# Reading a Helical Groove on YloU: A Three-Helix Minibinder, Mutation by Mutation

## The surface being covered

The target is the alkaline shock family protein YloU from Micrococcaceae. The binder, a 63-residue minibinder, covers a largely helical face of it, where greasy side chains lie among arginines and acids. Such a surface asks for two things at once: apolar groups that fill the gaps, and polar groups that satisfy the charges around them. Every structure and every binding effect described here is computed, not measured, and whether any of these designs binds in reality is unknown.

Target sequence: MEMTPGPGGPPSCDRSEDDIWDRLDLPPDAHERACPHCTQQRERLQPLLEATRRWRTDPEETAEEDAALERIRRSAMEGIRAEIRRGRRVRVKVSQRGPIDISVFVLNEVIRRAADSVEGIELGRHGASSATDASGHPAVVCQVNVQMRPGERAVDLSNRLRAAVTDALAAELGVTPASVDITVEDIIDE

Starting binder sequence: SEEKIESILKQIEDAFERNFGNIELFKKEMKKIIEEEDLDPEEKIFVKSIFSEIEYKLEKALS

A model of the two together, with the target as the first chain:
């Protein structure tokens, strides 16, 4: 097991593999230096980053480029296996019989399906995390990044997406998020 | 069950290896794995969420 609460009981890590990948070419930040999960993931992903860099620098088709792409695909599977073993769950509420936790994979799948129902966007990074509401109870916060097609009104699109995500979580999981935070990252042609 | 989930992950990895470069065929094999396993409803939801994550990450990596 890769979980390690031992050194002073560090806080849970909410960083996804995608979050770690995007910072891999930067020096580790304060969290990454202190977090065993982030440290381990950075070490696993470094050879993969080097492989993708070689591929981009020399775009001529070669057998080594095909092998680099295959390593990228296999690393996606290894990352998913590692996250399943880590067992990340989000506390969504506390009932009379105790806390109710839901797998991040299930929450993400519901968010993805809800986002797919909304026209005019391309879904980017998304996720859910546990927060504490004003009454001190666990609550879910969703983050959804999108790219928007030209001609859409950002406020209208954001409201439709927020409603779709909120409605899907309530209907499918019985979860009412405290917030659904939508970021329009860019406007795209396709 | 942890052992059942591990067996399913192994089957997914094998299907991916057989079908790299053909994501549609891989998706078909993942669906077949769910249909052939004796999963209770909560296990089925979880496995489907794993499939969704795999599809998302592969599409992201290839785009």
């Amino acid at each position: 097991m890769e979980m390690t609460p031992g050194p002073g009981g560090p806080p849970s890590c909410d960083r996804s593999e995608d979050d770690i990948w995007d910072r891999l070419d930067l020096p580790p930040d304060a969290h990454e230096r202190a977090c065993p999960h982030c440290t381990q993931q950075r070490e696993r992903l470094q050879p993969l980053l080097e492989a993708t860099r070689r591929w981009r620098t020399d775009p001529e088709e070669t057998a080594e480029e095909d092998a680099a792409l295959e390593r990228i695909r296999r690393s996606a599977m290894e990352g998913i296996r590692a996250e399943i073993r880590r067992g990340r769950r989000v506390r969504v509420k506390v009932s009379q019989r105790g806390p109710i936790d839901i797998s991040v994979f299930v929450l993400n799948e519901v968010i993805r399906r809800a986002a797919d129902s909304v026209e005019g966007i391309e879904l980017g990074r998304h996720g859910a995390s546990s927060a504490t509401d004003a009454s001190g109870h666990p609550a879910v916060v969703c983050q959804v990044n999108v790219q928007m097609r030209p001609g859409e009104r950002a406020v209208d699109l954001s409201n439709r997406l927020r409603a779709a995500v909120t409605d899907a979580l309530a209907a499918e999981l019985g979860v009412t998020p405290a917030s659904v935070d939508i970021t329009v990252e860019d406007i795209i042609d396709e | 069950s942890e052992e059942k989930i591990e067996s399913i992950l192994k089957q997914i990895e094998d299907a991916f290896e057989r079908n790299f470069g053909n994501i549609e065929l891989f998706k078909k094999e993942m669906k077949k794995i769910i249909e052939e396993e004796d999963l209770d409803p909560e296990e089925k939801i979880f496995v489907k969420s794993i499939f969704s994550e795999i599809e998302y990450k592969l599409e992201k990596a290839l785009s």

Two helical stretches of the target matter most. One runs from D66 to I84 and offers L69, R73, A76, M77, I80 and R81; the other begins at F105 and V106 and continues through E109 to R112 and R113. In the starting model, the binder's helix 1 lies along the first stretch, with F16 on R73 and M77 and with E6 and E13 paired to R81. The binder's helix 3 reaches both stretches, through residues such as F46, S49, I50, E53 and L58. Each step below changes one or two binder residues in the best design so far, called the parent.

## Helix 1 opposite the middle of helix 3

The first step makes E6D/I50L. The variant's predicted affinity for the target decreases, so the parent stays. In the parent, E6 forms a salt bridge with the target's R81 and I50 packs against I84. The variant has no reliably modelled pose, so its new contacts cannot be read. Aspartate keeps the charge of glutamate on a shorter side chain, which may weaken the reach to R81, but the two mutations cannot be separated.

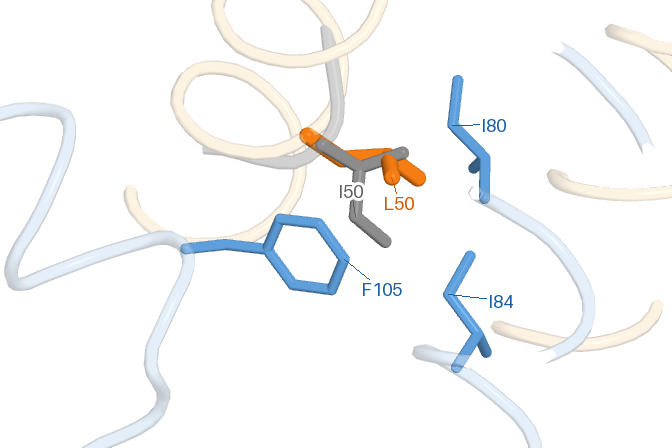
Binder mutation I50L near target residues I80, I84 and F105, with the old side chain in gray, the new one in orange and the target's residues in blue. Dashes in these pictures mark polar contacts in a single prediction; a bond that most other predictions lack is treated as absent in the text.

The next step is F16M/E53P. Relative to the parent, this variant probably binds worse, by prediction, and it is set aside. F16 had covered R73 and M77; E53 had touched I80 and F105 and formed a salt bridge with R112. The model again settles on no dependable pose. Proline fits poorly inside a helix, so E53P is a plausible contributor, though F16M changes at the same time.

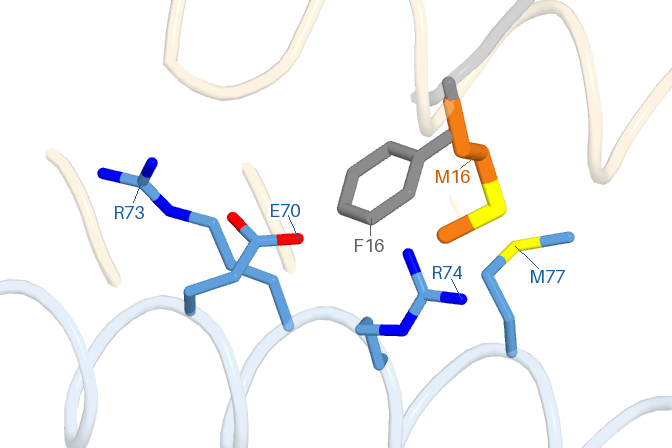
Binder mutation F16M, laid onto the earlier design's pose, near target residues E70, R73, R74 and M77.

Position 16 changes again in F16Q/I50F. With these mutations, the binder is expected to bind less tightly, and the parent is kept. Glutamine replaces an aromatic ring that had rested on R73 and M77, while phenylalanine puts a bulkier group where I50 met I84. A polar side chain is probably a poor substitute for the ring against M77, but without a trustworthy pose, the share of each mutation stays open.

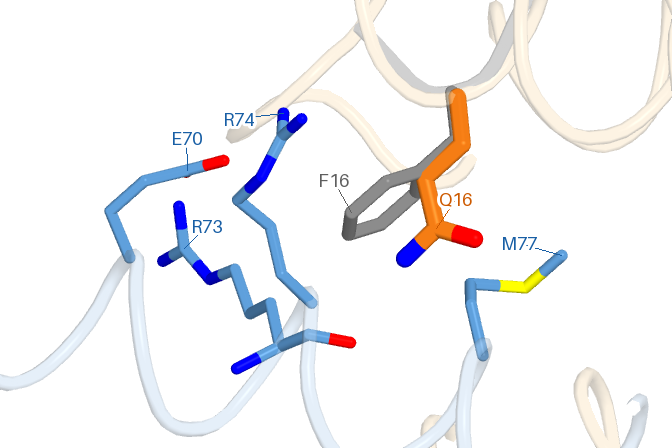
Binder mutation F16Q, laid onto the earlier design's pose, near target residues E70, R73, R74 and M77.

## The far end of helix 3

Toward the binder's C-terminus, the step is L58F/K60N. Its predicted affinity is a decline from the parent, which remains in place. L58 had packed on R73, and K60 had formed a salt bridge with the target's D18. Asparagine carries no charge, so that salt bridge cannot survive, a likely part of the loss. What the larger ring at 58 does is unclear, since the variant's pose is uncertain.

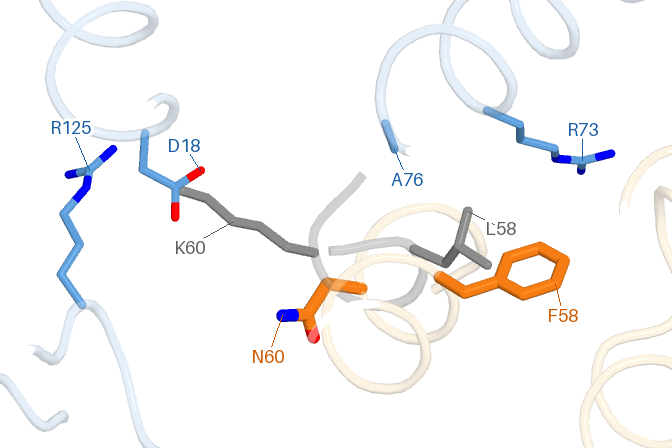
Binder mutations L58F and K60N, laid onto the earlier design's pose, near target residues D18, R73, A76 and R125.

Y56M is a single mutation, and it is likely, relative to the parent, detrimental to binding the target, so it is not carried forward. Y56 had packed on R112 and H126, and its side chain had hydrogen-bonded to the backbone of G124. Methionine has neither the ring nor the hydroxyl, which probably costs both kinds of contact, although no confident model of the variant exists to confirm it.

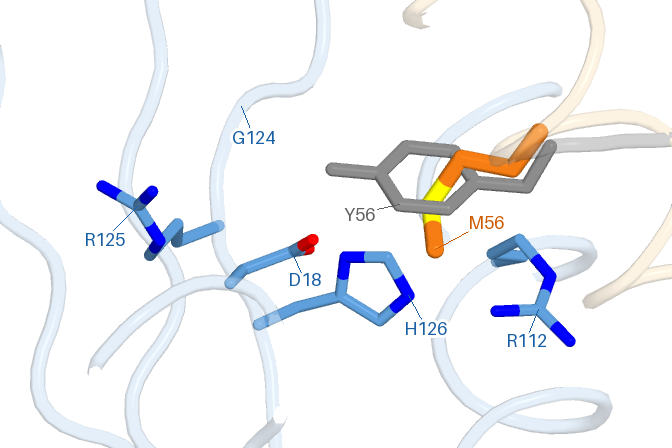
Binder mutation Y56M, laid onto the earlier design's pose, near target residues D18, R112, G124, R125 and H126.

## The centre of helix 3 and the loop after helix 1

The next step is E13D/E53F. Following these mutations, the complex with the target is predicted to be more stable, and the variant becomes the new parent. D13 forms salt bridges with both R73 and R81, where E13 had paired with R81 alone and packed on M77. F53 gives up the salt bridge to R112 but packs on A76, I80, F105 and E109. The whole pose shifts: L9 moves from I84 to M77, E42 pairs with R89, and I45 adds L173, while F16 loses M77 and F20 loses E70. An aromatic ring probably suits the apolar trio of A76, I80 and F105 better than an acid does, but E13D may share the credit.

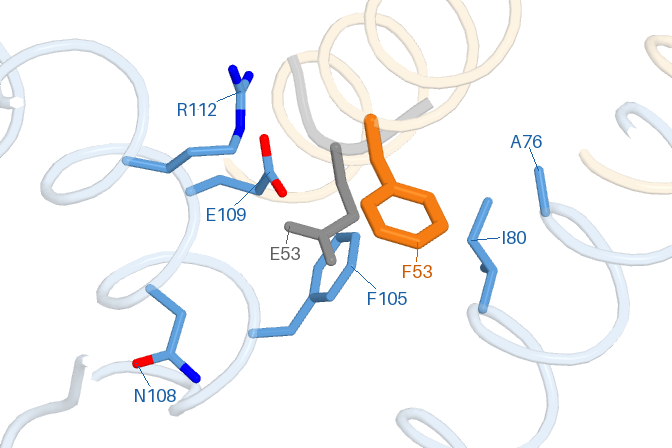
Binder mutation E53F near target residues A76, I80, F105, N108, E109 and R112.

From this parent, the step is F20I/I45L. The variant's predicted affinity for the target increases, and both mutations are carried forward. In the loop, F20 had packed on the acid D66, whereas I20 packs on L69. In helix 3, L45 keeps the contacts of I45 with V106 and L173. Contact with M77 passes from I12 to D13. Matching an aliphatic side chain to L69 is a plausible reason for the gain, though the pair was never split.

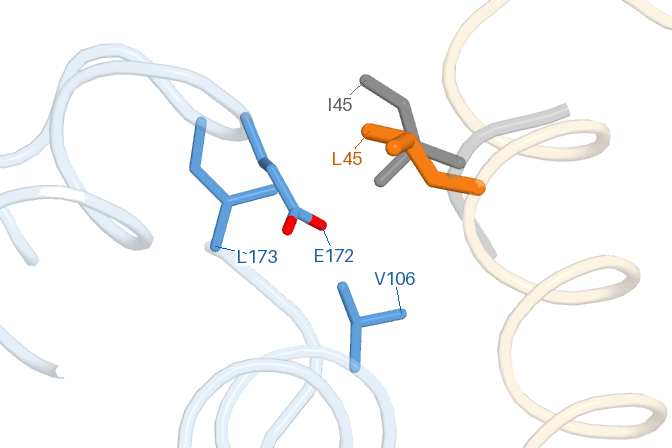
Binder mutation I45L near target residues V106, E172 and L173.

## The arginines beside helix 3

S52M alone is the next step. Relative to the parent, it probably binds far worse, by prediction, and is dropped. The side chain of S52 had hydrogen-bonded to R112 and R113, and its backbone to R112. M52 instead packs on E109, V110 and R113, and those hydrogen bonds are gone. The pose shifts too, with L9 leaving M77 and I80 for I84, and F46 leaving S103. Methionine's apolar side chain probably cannot repay the charged arginines for the lost polar contacts.

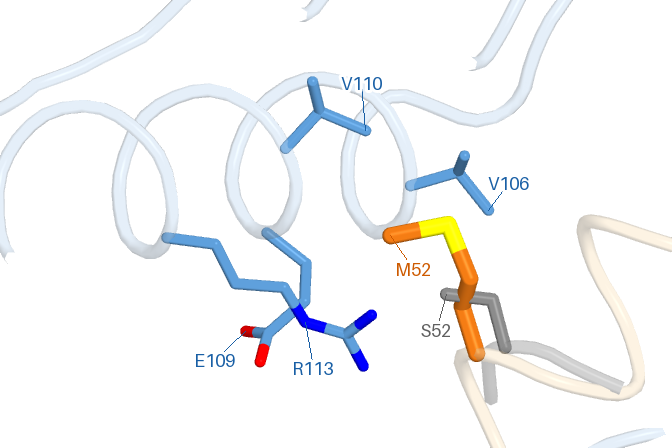
Binder mutation S52M near target residues V106, E109, V110 and R113, with the old binder laid onto the new pose.

## Position 16 on helix 1

F16W replaces one aromatic residue with a larger one. With it, the binder is expected to bind more tightly, and the mutation is kept in a new parent. F16 had packed only on R73; W16 packs on L69, E70 and R73. Nearby, I12 gains M77 as D13 loses it, and L58 gains L69. The larger ring system probably covers more of this surface, and here no second mutation complicates the reading.

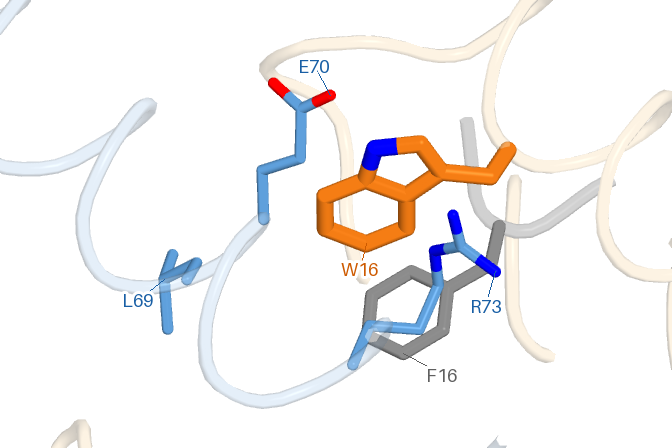
Binder mutation F16W near target residues L69, E70 and R73.

W16L tests the same position with an aliphatic side chain. Its predicted affinity is a steep decline from the parent, which is retained. L16 holds on to R73 but loses L69 and E70. Around it, L9 trades M77 for I84, I12 loses M77, and D13 gives up its salt bridge with R81, while I20 gains L69. The smaller, non-aromatic side chain probably leaves part of the surface uncovered.

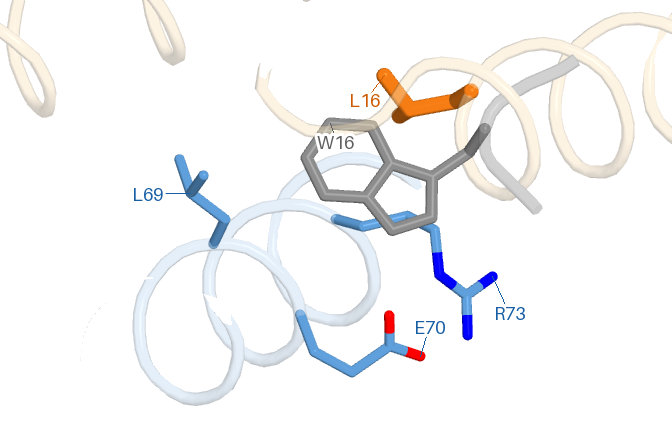
Binder mutation W16L near target residues L69, E70 and R73.

## Helix 3 over F105, and the lysine at 57

F46I is likely, relative to the parent, neutral for binding the target by prediction, and the parent is left unchanged. F46 had packed on I84, S103, F105 and V106; I46 keeps only V106, while L45 picks up V106 as well. The contacts alone would suggest a loss, so they do not explain why the prediction holds level.

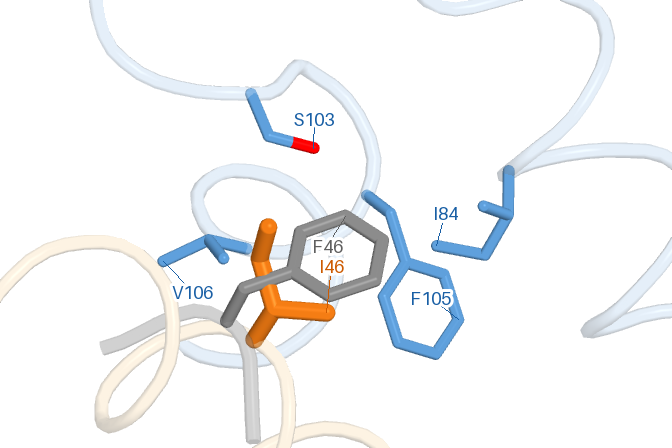
Binder mutation F46I near target residues I84, S103, F105 and V106.

The following step joins F46Y/K57F. Following these mutations, the complex with the target is predicted to be far less stable, and neither is kept. Y46 retains all four contacts of F46. K57 had packed on A76, but F57 only grazes I72, and S52 loses its hydrogen bond to E109. These are small changes beside so large a drop, and the contacts do not show which mutation is responsible.

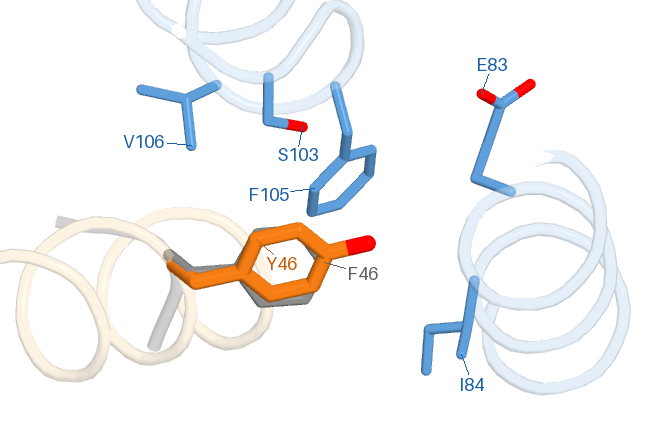
Binder mutation F46Y near target residues E83, I84, S103, F105 and V106.

K57F returns in W16L/K57F. The variant's predicted affinity for the target decreases greatly, and the parent stands. This time F57 packs well, on I72, S75 and A76, but L16 again keeps only R73, and D13 again loses R81. Since W16L alone already brings a large predicted loss, it probably accounts for much of this one; the better-placed ring at 57 does not rescue it.

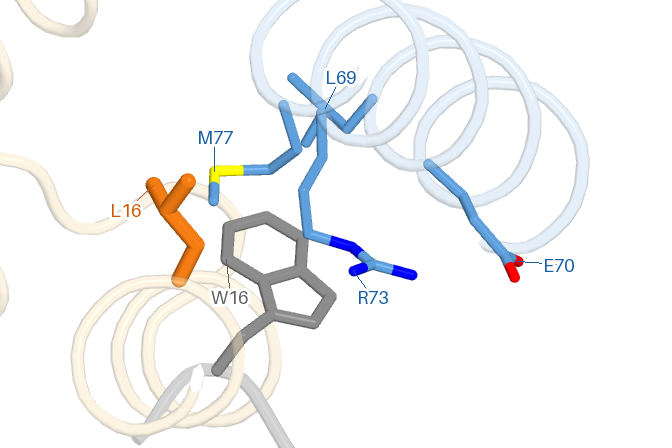
Binder mutation W16L near target residues L69, E70, R73 and M77.

## The serine at 49 and its neighbour

At the centre of helix 3, the step is S49R/I50V. Relative to the parent, this variant probably binds far worse, by prediction, and is discarded. S49 had packed on F105, V106 and E109, and I50 on I80 and F105. No dependable pose emerges for the variant. Arginine is long and charged where a small residue had sat against F105 and V106, a likely source of trouble, although I50V also changes the apolar packing.

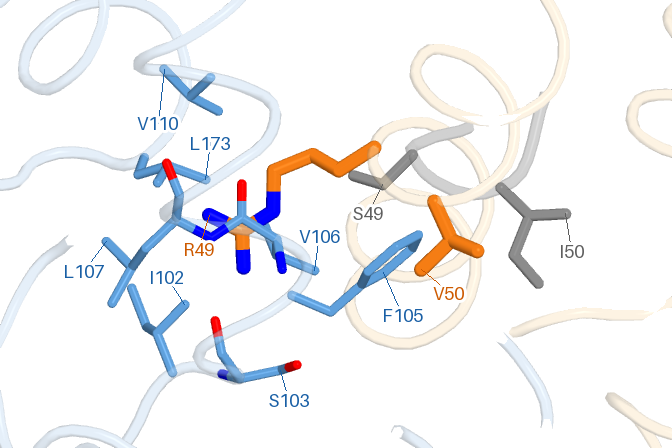
Binder mutations S49R and I50V, laid onto the earlier design's pose, near target residues I102, S103, F105, V106, L107, V110 and L173.

K27R/S49G pairs a helix 2 residue with the same serine. With these mutations, the binder is expected to bind far less tightly, and the parent is kept. Neither K27 nor R27 has a steady contact with the target, whereas G49 merely brushes F105 and E109. Farther off, E6 loses its salt bridge with R81, and W16 moves from L69 and E70 to A76 and M77. Having no side chain, glycine probably leaves a gap, so S49G is the likelier cause, though it was not tested alone.

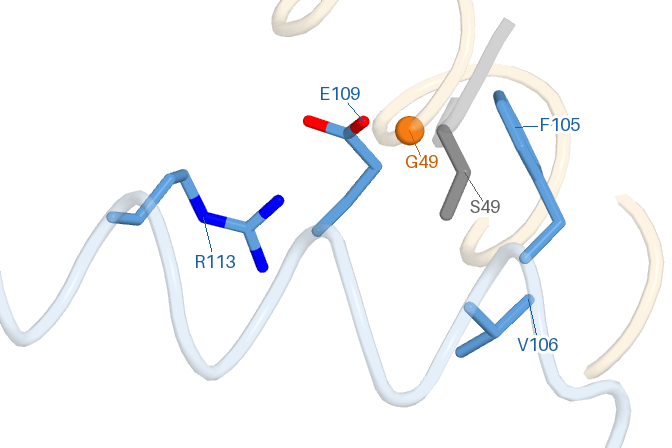
Binder mutation S49G near target residues F105, V106, E109 and R113.

## Along helix 3, from 58 back to 45

L58V is a single, modest trim. Its predicted affinity is a large decline from the parent, which holds its place. L58 had packed on L69; V58 makes no steady contact with the target. W16 also loses E70, and I23 loses L69. Valine's shorter side chain probably falls short of L69.

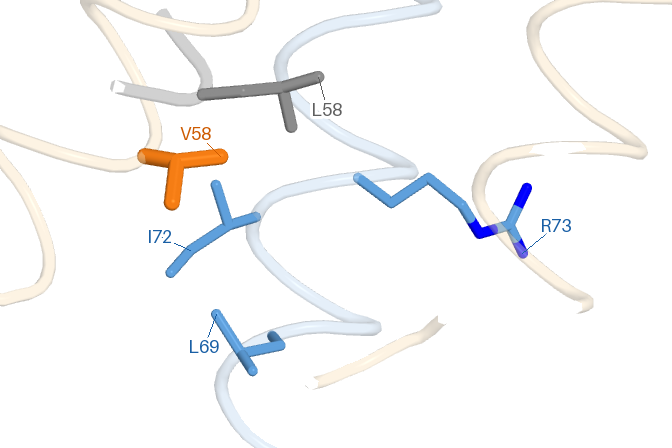
Binder mutation L58V near target residues L69, I72 and R73.

L45A/F53I shrinks two apolar residues together. The pair is likely, relative to the parent, detrimental to binding the target, by prediction, and is not adopted. A45 has only marginal contact with V106 and L173, where L45 had packed on L173. I53 keeps I80 and E109 but loses A76 and F105. Less apolar bulk at both positions is the probable reason, with the shares unknown.

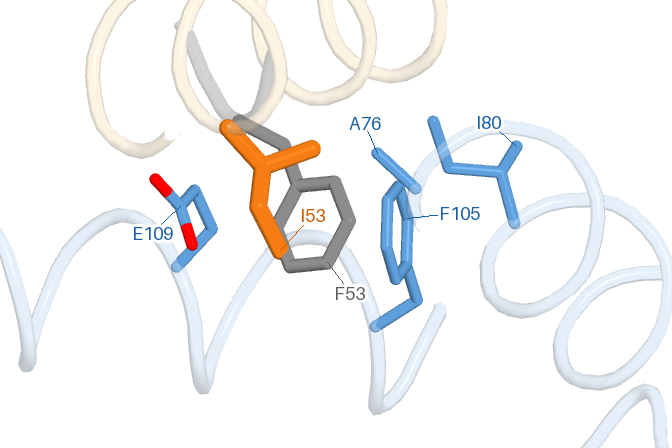
Binder mutation F53I near target residues A76, I80, F105 and E109.

S49N/S52L alters both serines. Following these mutations, the complex with the target is predicted to be far less stable, and the parent is unchanged. N49 packs on I102 and hydrogen-bonds to S103, including its backbone, but leaves F105, V106 and E109. L52 packs on V106 and L173 in place of the hydrogen bonds S52 had made to E109, R112 and R113. The binder now sits in a different pose. Leucine's inability to replace those side-chain hydrogen bonds probably contributes.

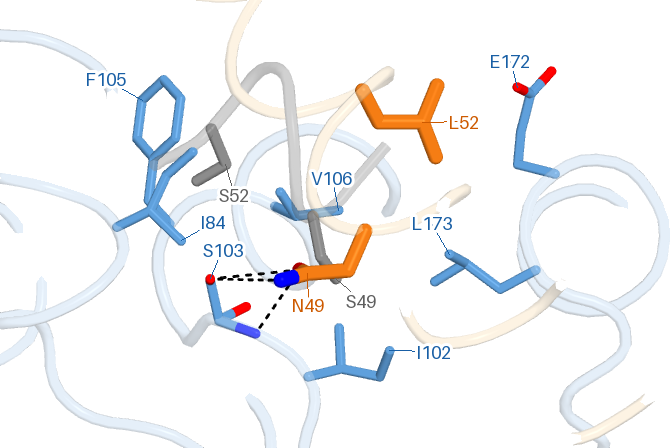
Binder mutations S49N and S52L near target residues I84, I102, S103, F105, V106, E172 and L173.

## The assembled interface

The best design overall is the parent that came out of F16W. It carries E13D, F16W, F20I, I45L and E53F, and it is predicted to bind far better than the starting design, with a confidently modelled interface.

Final binder sequence: SEEKIESILKQIDDAWERNIGNIELFKKEMKKIIEEEDLDPEEKLFVKSIFSFIEYKLEKALS

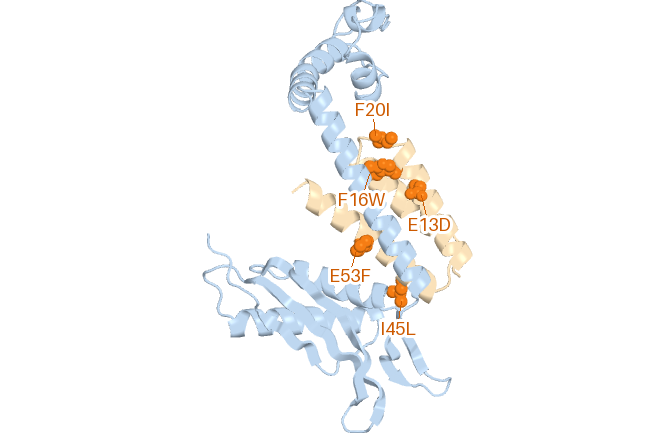
The whole final complex, with the target in pale blue, the binder in pale orange, and the side chains that differ from the start as orange spheres.

## What this target wants from a binder

The predictions favor a large aromatic residue at binder position 16, over L69, E70 and R73. Tryptophan surpasses phenylalanine and leucine falls far behind in single mutations; methionine and glutamine also fared worse, though in company. Position 53 appears to want phenylalanine against A76, I80 and F105, with isoleucine and proline disfavored in pairs. Position 58 wants leucine to reach L69: valine is too short, and phenylalanine did not help alongside K60N.

Between these apolar anchors, the predictions favor small and polar residues facing the target's second helix. Serine at 52 serves E109, R112 and R113, and both apolar replacements there came with large predicted losses, methionine on its own. Serine at 49 fits against F105 and V106; arginine, glycine and asparagine all did badly, but always with a partner mutation. Tyrosine at 56 is worth keeping near R112.

Other lessons are softer. Acids at 6 and 13 suit R73 and R81, but aspartate's advantage at 13 was never separated from E53F. Isoleucine at 50 outlasted leucine, phenylalanine and valine, each tested in a pair. Leucine at 45 seems preferable to alanine, again without isolation. Position 46 tolerates phenylalanine or isoleucine, and phenylalanine at 57 has shown no benefit. The predictions favor, in short, broad apolar side chains over the first helix, hydrogen-bonding serine beside the arginines, and caution about trimming the former or greasing the latter.